Nanobody design against a bacterial MIP18 family-like domain-containing protein

Target sequence: MTTEKQGAGSNPRVLDALRQVVDPELGINIVDLGLVYDSDVRDGLVHVRMTMTTPACPMEELLMEMVHSAILRELPEARSVDVDLVWDPAWNPEMMSPAAKAQLGRT

Starting nanobody (VHH): EVQLVESGGGVVQPGGSLRLSCAASGFTFSRSGMYWYRQAAGIERELIAYILSSGTTYYVDSVKGRFTISRDNSENTMYLQMNSLRAEDTGLYYCARAEFDPGTKRYYANLFDHWGQGTLVTVSS

Structure prediction before any mutation:
């Protein structure tokens, strides 16, 4: 699969796992939406910083659980997984990959 | 403090069944994803199944169709029903958890700070 890096510290295996996680509002995976700001793997310690397109409280918990579980499926050797929801910088549509923008018919 | 206590292991012949339990305390069980790992002699722990707070399940291919994970949120307990057991299922079985903290907006598991002793499953002919 094609990899697209956003932000510093991206890890290709983590990004592959995260492409399996689809935002339920937009129907697009969270990597292509530009929601993953950072992914780091050191000595089995996995840390992901991500955001949401909107601050929907019920969906944020479920989506983060899906992210955590997808990482464990792809990196079963992980010794800890920490998914951190951040709001700075605020997400905007320019953060989407070209494929995601084309899929939504936007620029 | 977080505690996870595995039980239900034993010696069984191939084709037999066992039911494992993971009794949990010290965290909000109903909001946590729960995980079963196993460790065969000479290899690292491997994930075998999980059940999310929503009830969504996942199984690795080697156990799919034979093992069933479930949870009882009123008893803070996760279960693993193991049927059609094979020699390669022999090992120590551990449970683990992850939890969303709404105050800090983090979904985390420090999978290695709360491993118990595990429960031993031996499948021998």
């Amino acid at each position: 699969m094609t990899t697209e890096k956003q932000g510093a510290g991206s890890n290709p295996r983590v990004l592959d796992a995260l492409r399996q996680v689809v935002d339920p509002e937009l129907g697009i995976n969270i990597v292509d939406l530009g929601l993953v700001y950072d992914s780091d793997v050191r000595d089995g310690l996995v840390h992901v910083r991500m955001t949401m397109t909107t601050p929907a409280c019920p969906m944020e918990e479920l989506l983060m659980e899906m992210v955590h579980s997808a990482i464990l499926r792809e990196l079963p050797e992980a010794r800890s997984v920490d998914v951190d929801l951040v709001w700075d910088p605020a997400w905007n549509p320019e953060m989407m990959s070209p494929a995601a923008k084309a899929q939504l018919g936007r620029t | 403090e977080v505690q996870l206590v595995e039980s239900g292991g034993g010696v069984v012949q191939p084709g037999g069944s066992l039911r494992l339990s993971c009794a949990a305390s010290g965290f909000t069980f109903s909001r946590s994803g729960m995980y079963w790992y196993r460790q065969a002699a000479g290899i690292e722990r491997e994930l075998i199944a999980y059940i999310l707070s929503s009830g969504t399940t996942y199984y690795v291919d080697s156990v799919k169709g034979r093992f069933t994970i479930s949870r009882d949120n009123s008893e803070n307990t996760m279960y693993l029903q193991m049927n059609s057991l094979r020699a390669e299922d022999t090992g120590l079985y551990y449970c683990a958890r992850a939890e969303f903290d709404p105050g800090t907006k983090r979904y985390y598991a420090n999978l290695f700070d709360h491993w118990g002793q595990g429960t031993l499953v031996t499948v021998s002919s």

The site comprises a target helix, from Glu60 to Arg73, and the loop and strand that follow, from Ala78 to Leu85. The binder's CDR1 and CDR2 lie against the helix, while CDR3 contacts the helix and pairs with the strand through backbone hydrogen bonds. Numbering is sequential along each chain, with no antibody scheme applied.

All structures and outcomes here are predicted rather than measured. Each variant is made from and compared with the parent, meaning the best design so far.

Phe100Lys, in CDR3, is expected to reduce affinity greatly. The parent's phenylalanine rests against target Glu60, Glu61 and Met64. Lysine might seem suited to the two acids, but the variant has no reliably modelled binding position. A broad ring probably serves this patch better than a flexible, charged chain.

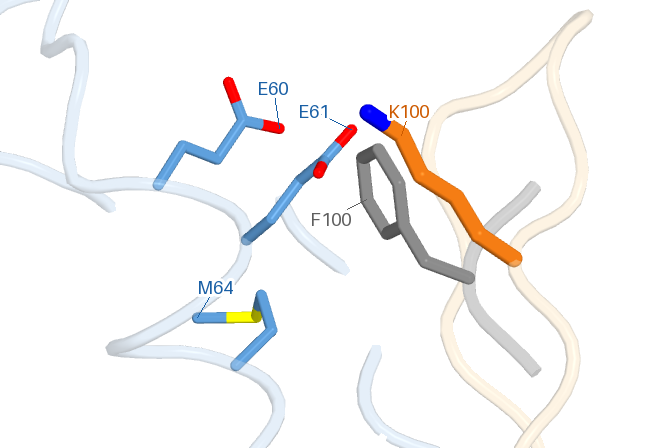
Phe100Lys beside target Glu60, Glu61 and Met64, with the old side chain in gray, the new one in orange and target residues in blue. These views use one predicted model apiece and draw its polar contacts as dashes; some don't hold up in repeat predictions, and the text doesn't count them.

With Tyr35Gln, in CDR1, predicted affinity falls sharply. The tyrosine hydrogen-bonds to target His68 and Ser69 and lies against His68 and Leu72. The variant cannot be placed with confidence. Glutamine can also form hydrogen bonds, so the ring's reach and surface may be what is missing.

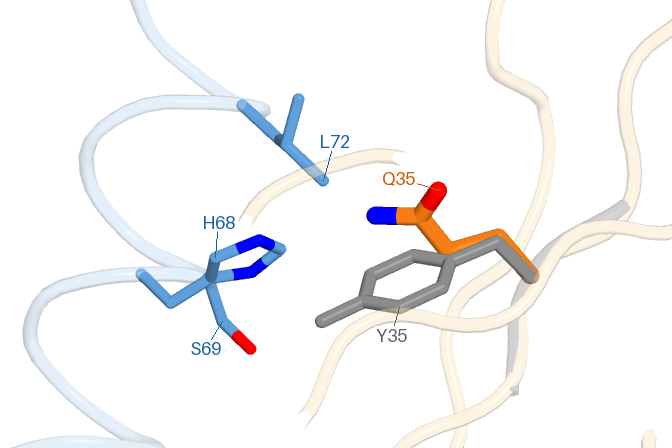
Tyr35Gln overlaid on the parent's pose, with target His68, Ser69 and Leu72.

Ala98Val, at the base of CDR3, is expected to hurt badly. The alanine only grazes target His68, and the variant yields no trustworthy complex. The contacts do not explain so large a loss, although a branched side chain may lack room here.

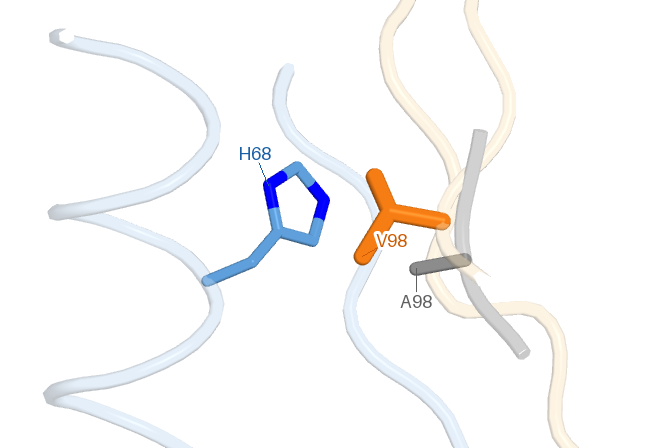
Ala98Val next to target His68.

Predicted affinity falls steeply with Tyr107Gln, in CDR3. The tyrosine covers target Met64, Glu65 and His68 and hydrogen-bonds to Glu65, while its backbone pairs with Val83. How the variant would sit is uncertain, but polar glutamine probably cannot replace the packing that links helix and strand.

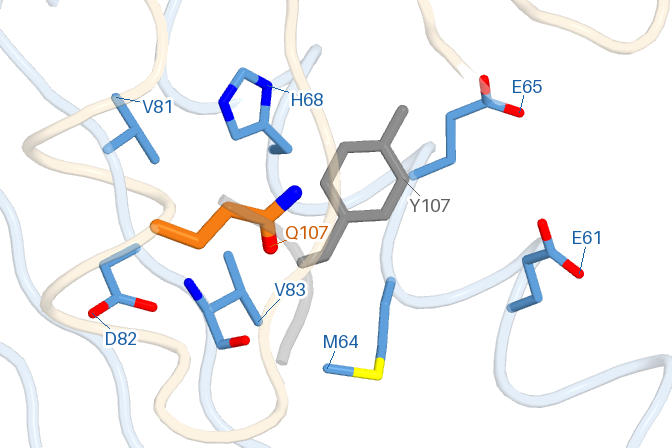
Tyr107Gln overlaid on the parent's pose, with target Met64, Glu65, His68 and Val83.

Leu52Arg, in CDR2, is expected to reduce affinity by a wide margin. The leucine leans on target Glu65. Arginine could in principle pair with that acid, but no dependable pose emerges. It may be too long, or too costly to bury, where other binder residues already surround the glutamate.

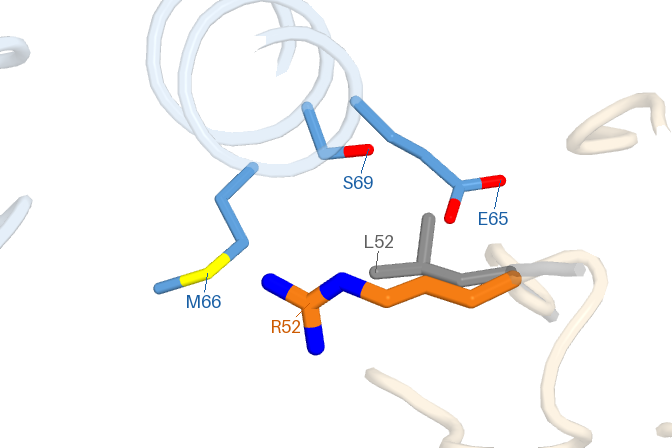
Leu52Arg overlaid on the parent's pose, with target Glu65, Met66 and Ser69.

Tyr58Asn, also in CDR2, is expected to hurt, though less severely. The tyrosine lies against target Arg73, and the variant's placement is uncertain. Aromatic rings make good partners for arginine, and the short asparagine probably gives up that contact. The starting design remains the parent.

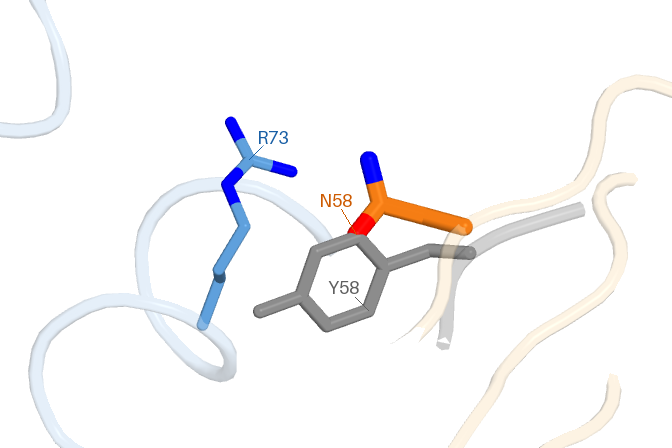
Tyr58Asn beside target Arg73.

With Phe100Trp, predicted affinity rises. Tryptophan meets the same target residues, Glu60, Glu61 and Met64, and its larger ring plausibly covers them better. The gain comes even though binder Gly33 loses its backbone hydrogen bond to target Glu65, and binder Tyr35 loses its packing with His68 and its bond to Ser69. This variant becomes the parent.

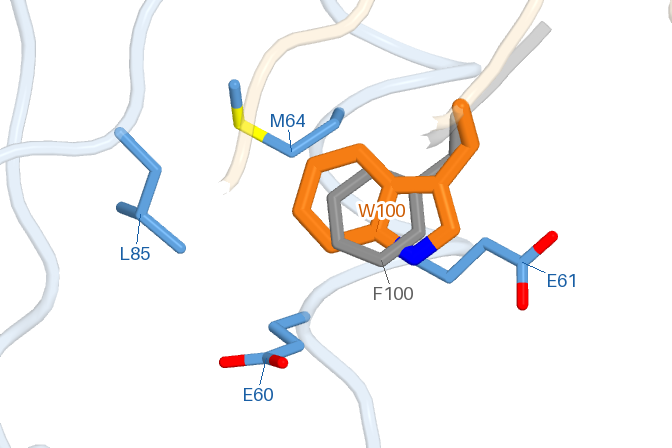
Phe100Trp among target Glu60, Glu61, Met64 and Leu85.

Ala109Ser, in CDR3, is expected to enhance affinity. The backbone still pairs with target Val81, and the new hydroxyl hydrogen-bonds to target His68. That extra bond, made with little added bulk, is the likely benefit. The change is kept.

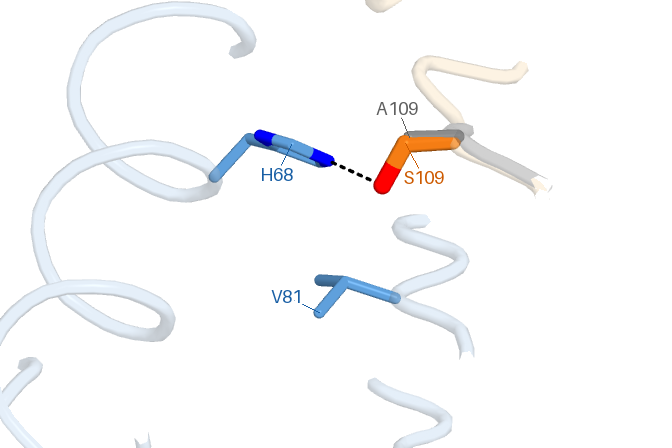
Ala109Ser with target His68 and Val81.

Predicted affinity falls when Gly33Val, in CDR1, is made on this parent. Glycine hardly reaches target Glu65, whereas valine presses against it, and binder Trp100 gains contact with target Leu85. However, binder Tyr107 loses its hydrogen bond to Glu65, and binder Leu52 loses contact with target Ser69. Valine may be crowding its neighbours around the glutamate. The parent stays as it is.

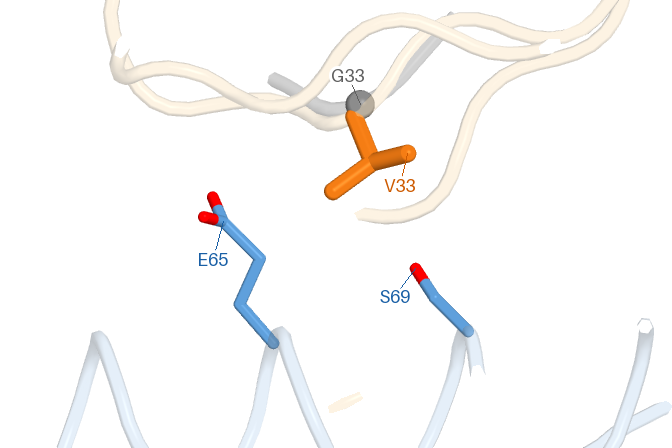
Gly33Val near target Glu65 and Ser69.

Tyr50Lys, in CDR2, is expected to reduce affinity severely. Tyrosine lies across target Ser69 and Arg73 and hydrogen-bonds to the latter, while lysine makes only a hydrogen bond to Ser69. Binder Arg31 also loses its salt bridge to target Glu61, and binder Leu47 and Leu52 part from target Leu72 and Ser69, respectively. Removing the ring and placing a positive charge near Arg73 probably both contribute.

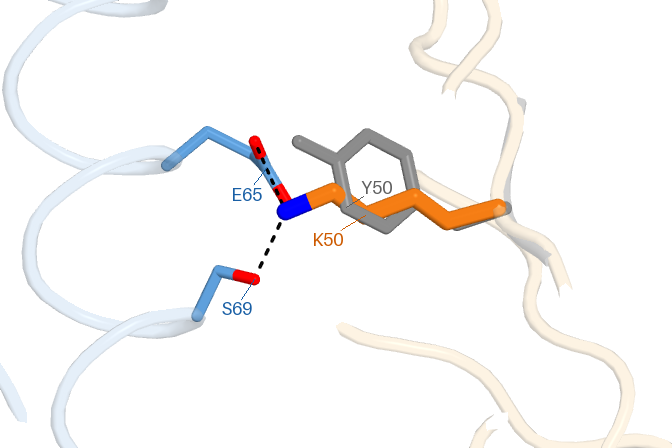
Tyr50Lys with target Glu65 and Ser69, the parent overlaid on the variant's pose.

Leu111His, in CDR3, leaves predicted affinity about level. Leucine has both packing and a backbone hydrogen bond with target Arg79, whereas histidine only brushes Ala78 and Arg79. A new hydrogen bond from binder Ser109 to the backbone of target Val81 may offset the loss. The parent keeps leucine.

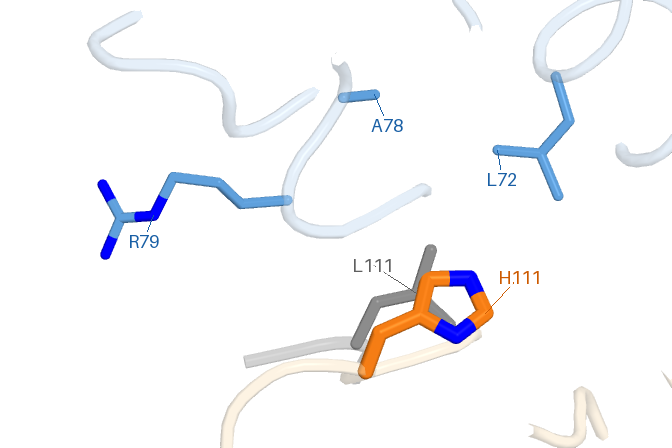
Leu111His near target Leu72, Ala78 and Arg79.

Ser54Tyr+Tyr107Ile is expected to help. In CDR2, a serine that scarcely meets target Glu65 becomes a tyrosine that hydrogen-bonds to Glu61 and lies against Glu61 and Leu62. In CDR3, isoleucine gives up the hydrogen bond to target Glu65 but retains the packing with Met64, Glu65 and His68, and adds packing with Val83 to the existing backbone bond. Binder Ala98 now rests on target His68, while framework Leu47 leaves target Leu72. Neither change is tested alone, so neither can take the credit, though the contrast with glutamine suggests that position 107 depends on nonpolar bulk. Both are carried forward.

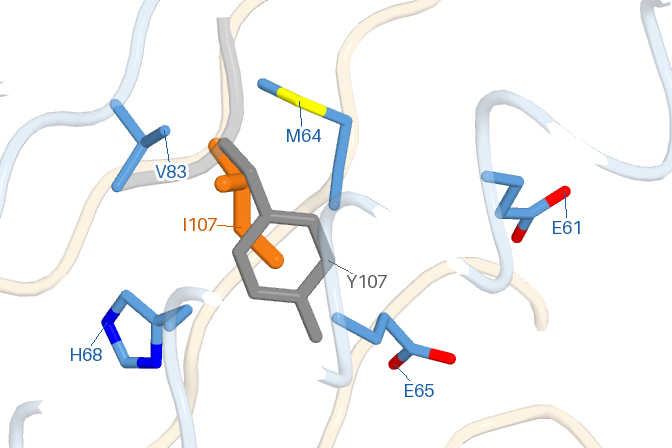
Tyr107Ile among target Glu61, Met64, Glu65, His68 and Val83.

With Ser32Arg, in CDR1, predicted affinity falls a long way. The serine makes only glancing contact with target Glu65, and arginine forms a salt bridge to Glu61. Binder Tyr54 loses its packing with Glu61 and gains some with Met66, while binder Leu47 and Arg106 gain packing with target Leu72 and Asp82. Arginine may compete with Tyr54, but the contacts do not account for the size of the loss.

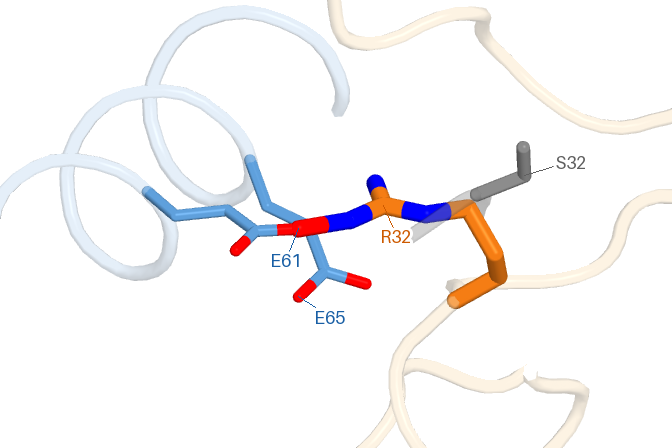
Ser32Arg beside target Glu61 and Glu65.

Trp100Arg is expected to reduce affinity. Arginine touches target Glu60 and forms a salt bridge with it, but no longer covers Glu61 and Met64, and binder Tyr54 also loses its packing with Glu61. As with lysine earlier, a complementary charge seems a poor substitute for a ring. Tryptophan stays.

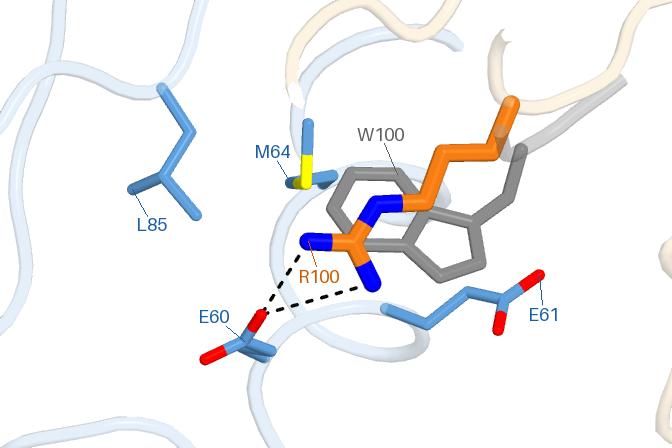
Trp100Arg with target Glu60, Glu61, Met64 and Leu85.

When Gly33Val is made on the current parent, predicted affinity rises. Valine trades glycine's backbone hydrogen bond to target Glu65 for packing against that residue, and binder Tyr35 and Leu47 gain packing with target Ser69 and Leu72. The same change was expected to hurt before Ser54Tyr+Tyr107Ile. One possible reason is that position 107 now has no hydrogen bond to Glu65 for valine to disturb, though Tyr54 may also matter. The change is kept.

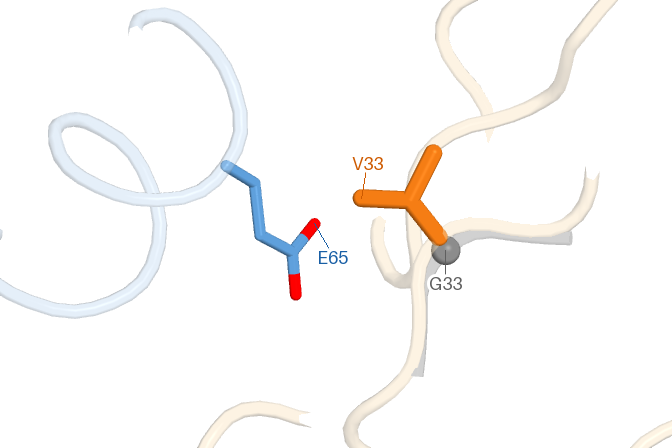
Gly33Val against target Glu65.

Tyr58Trp makes little difference to predicted affinity. Either ring lies against target Arg73. Together with the asparagine result, this suggests that an aromatic face matters here and extra size adds little. Tyrosine is retained.

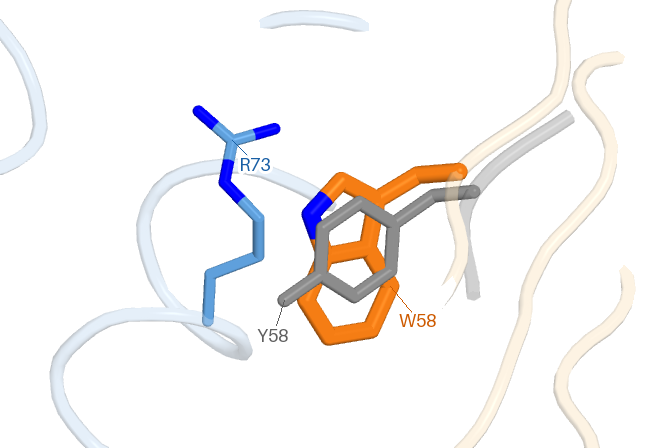
Tyr58Trp beside target Arg73.

The best design overall carries Gly33Val+Ser54Tyr+Phe100Trp+Tyr107Ile+Ala109Ser. Its predicted affinity is far above that of the start, and its interface is modelled with confidence.

Final sequence: EVQLVESGGGVVQPGGSLRLSCAASGFTFSRSVMYWYRQAAGIERELIAYILSYGTTYYVDSVKGRFTISRDNSENTMYLQMNSLRAEDTGLYYCARAEWDPGTKRIYSNLFDHWGQGTLVTVSS

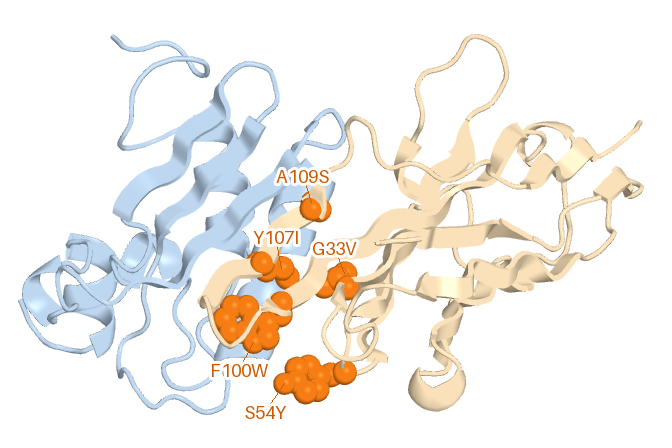
The final complex, with the target in pale blue, the binder in pale orange and the side chains that differ from the start as orange spheres.

Against this target, the predictions favor covering the helix with aromatic and nonpolar side chains, even where it is acidic. On the binder, that means a large ring at 100, preferably tryptophan, over target Glu60, Glu61 and Met64, plus tyrosines at 35 and 50 and an aromatic at 58 along the stretch from His68 to Arg73. Tyr54 and Ile107 are favored as a pair, and Val33 is expected to help only with that pair present. CDR3 does best with the backbones of residues 105, 107, 109 and 111 paired to target Leu85, Val83, Val81 and Arg79, although the last pairing appears dispensable, and with a small hydroxyl at 109 reaching target His68.

The predictions disfavor arginine at binder positions 32, 52 and 100 and lysine at 50 and 100, even when a salt bridge forms. They also argue against replacing the tyrosines at 35, 58 and 107 with smaller amides, and against enlarging Ala98 to valine.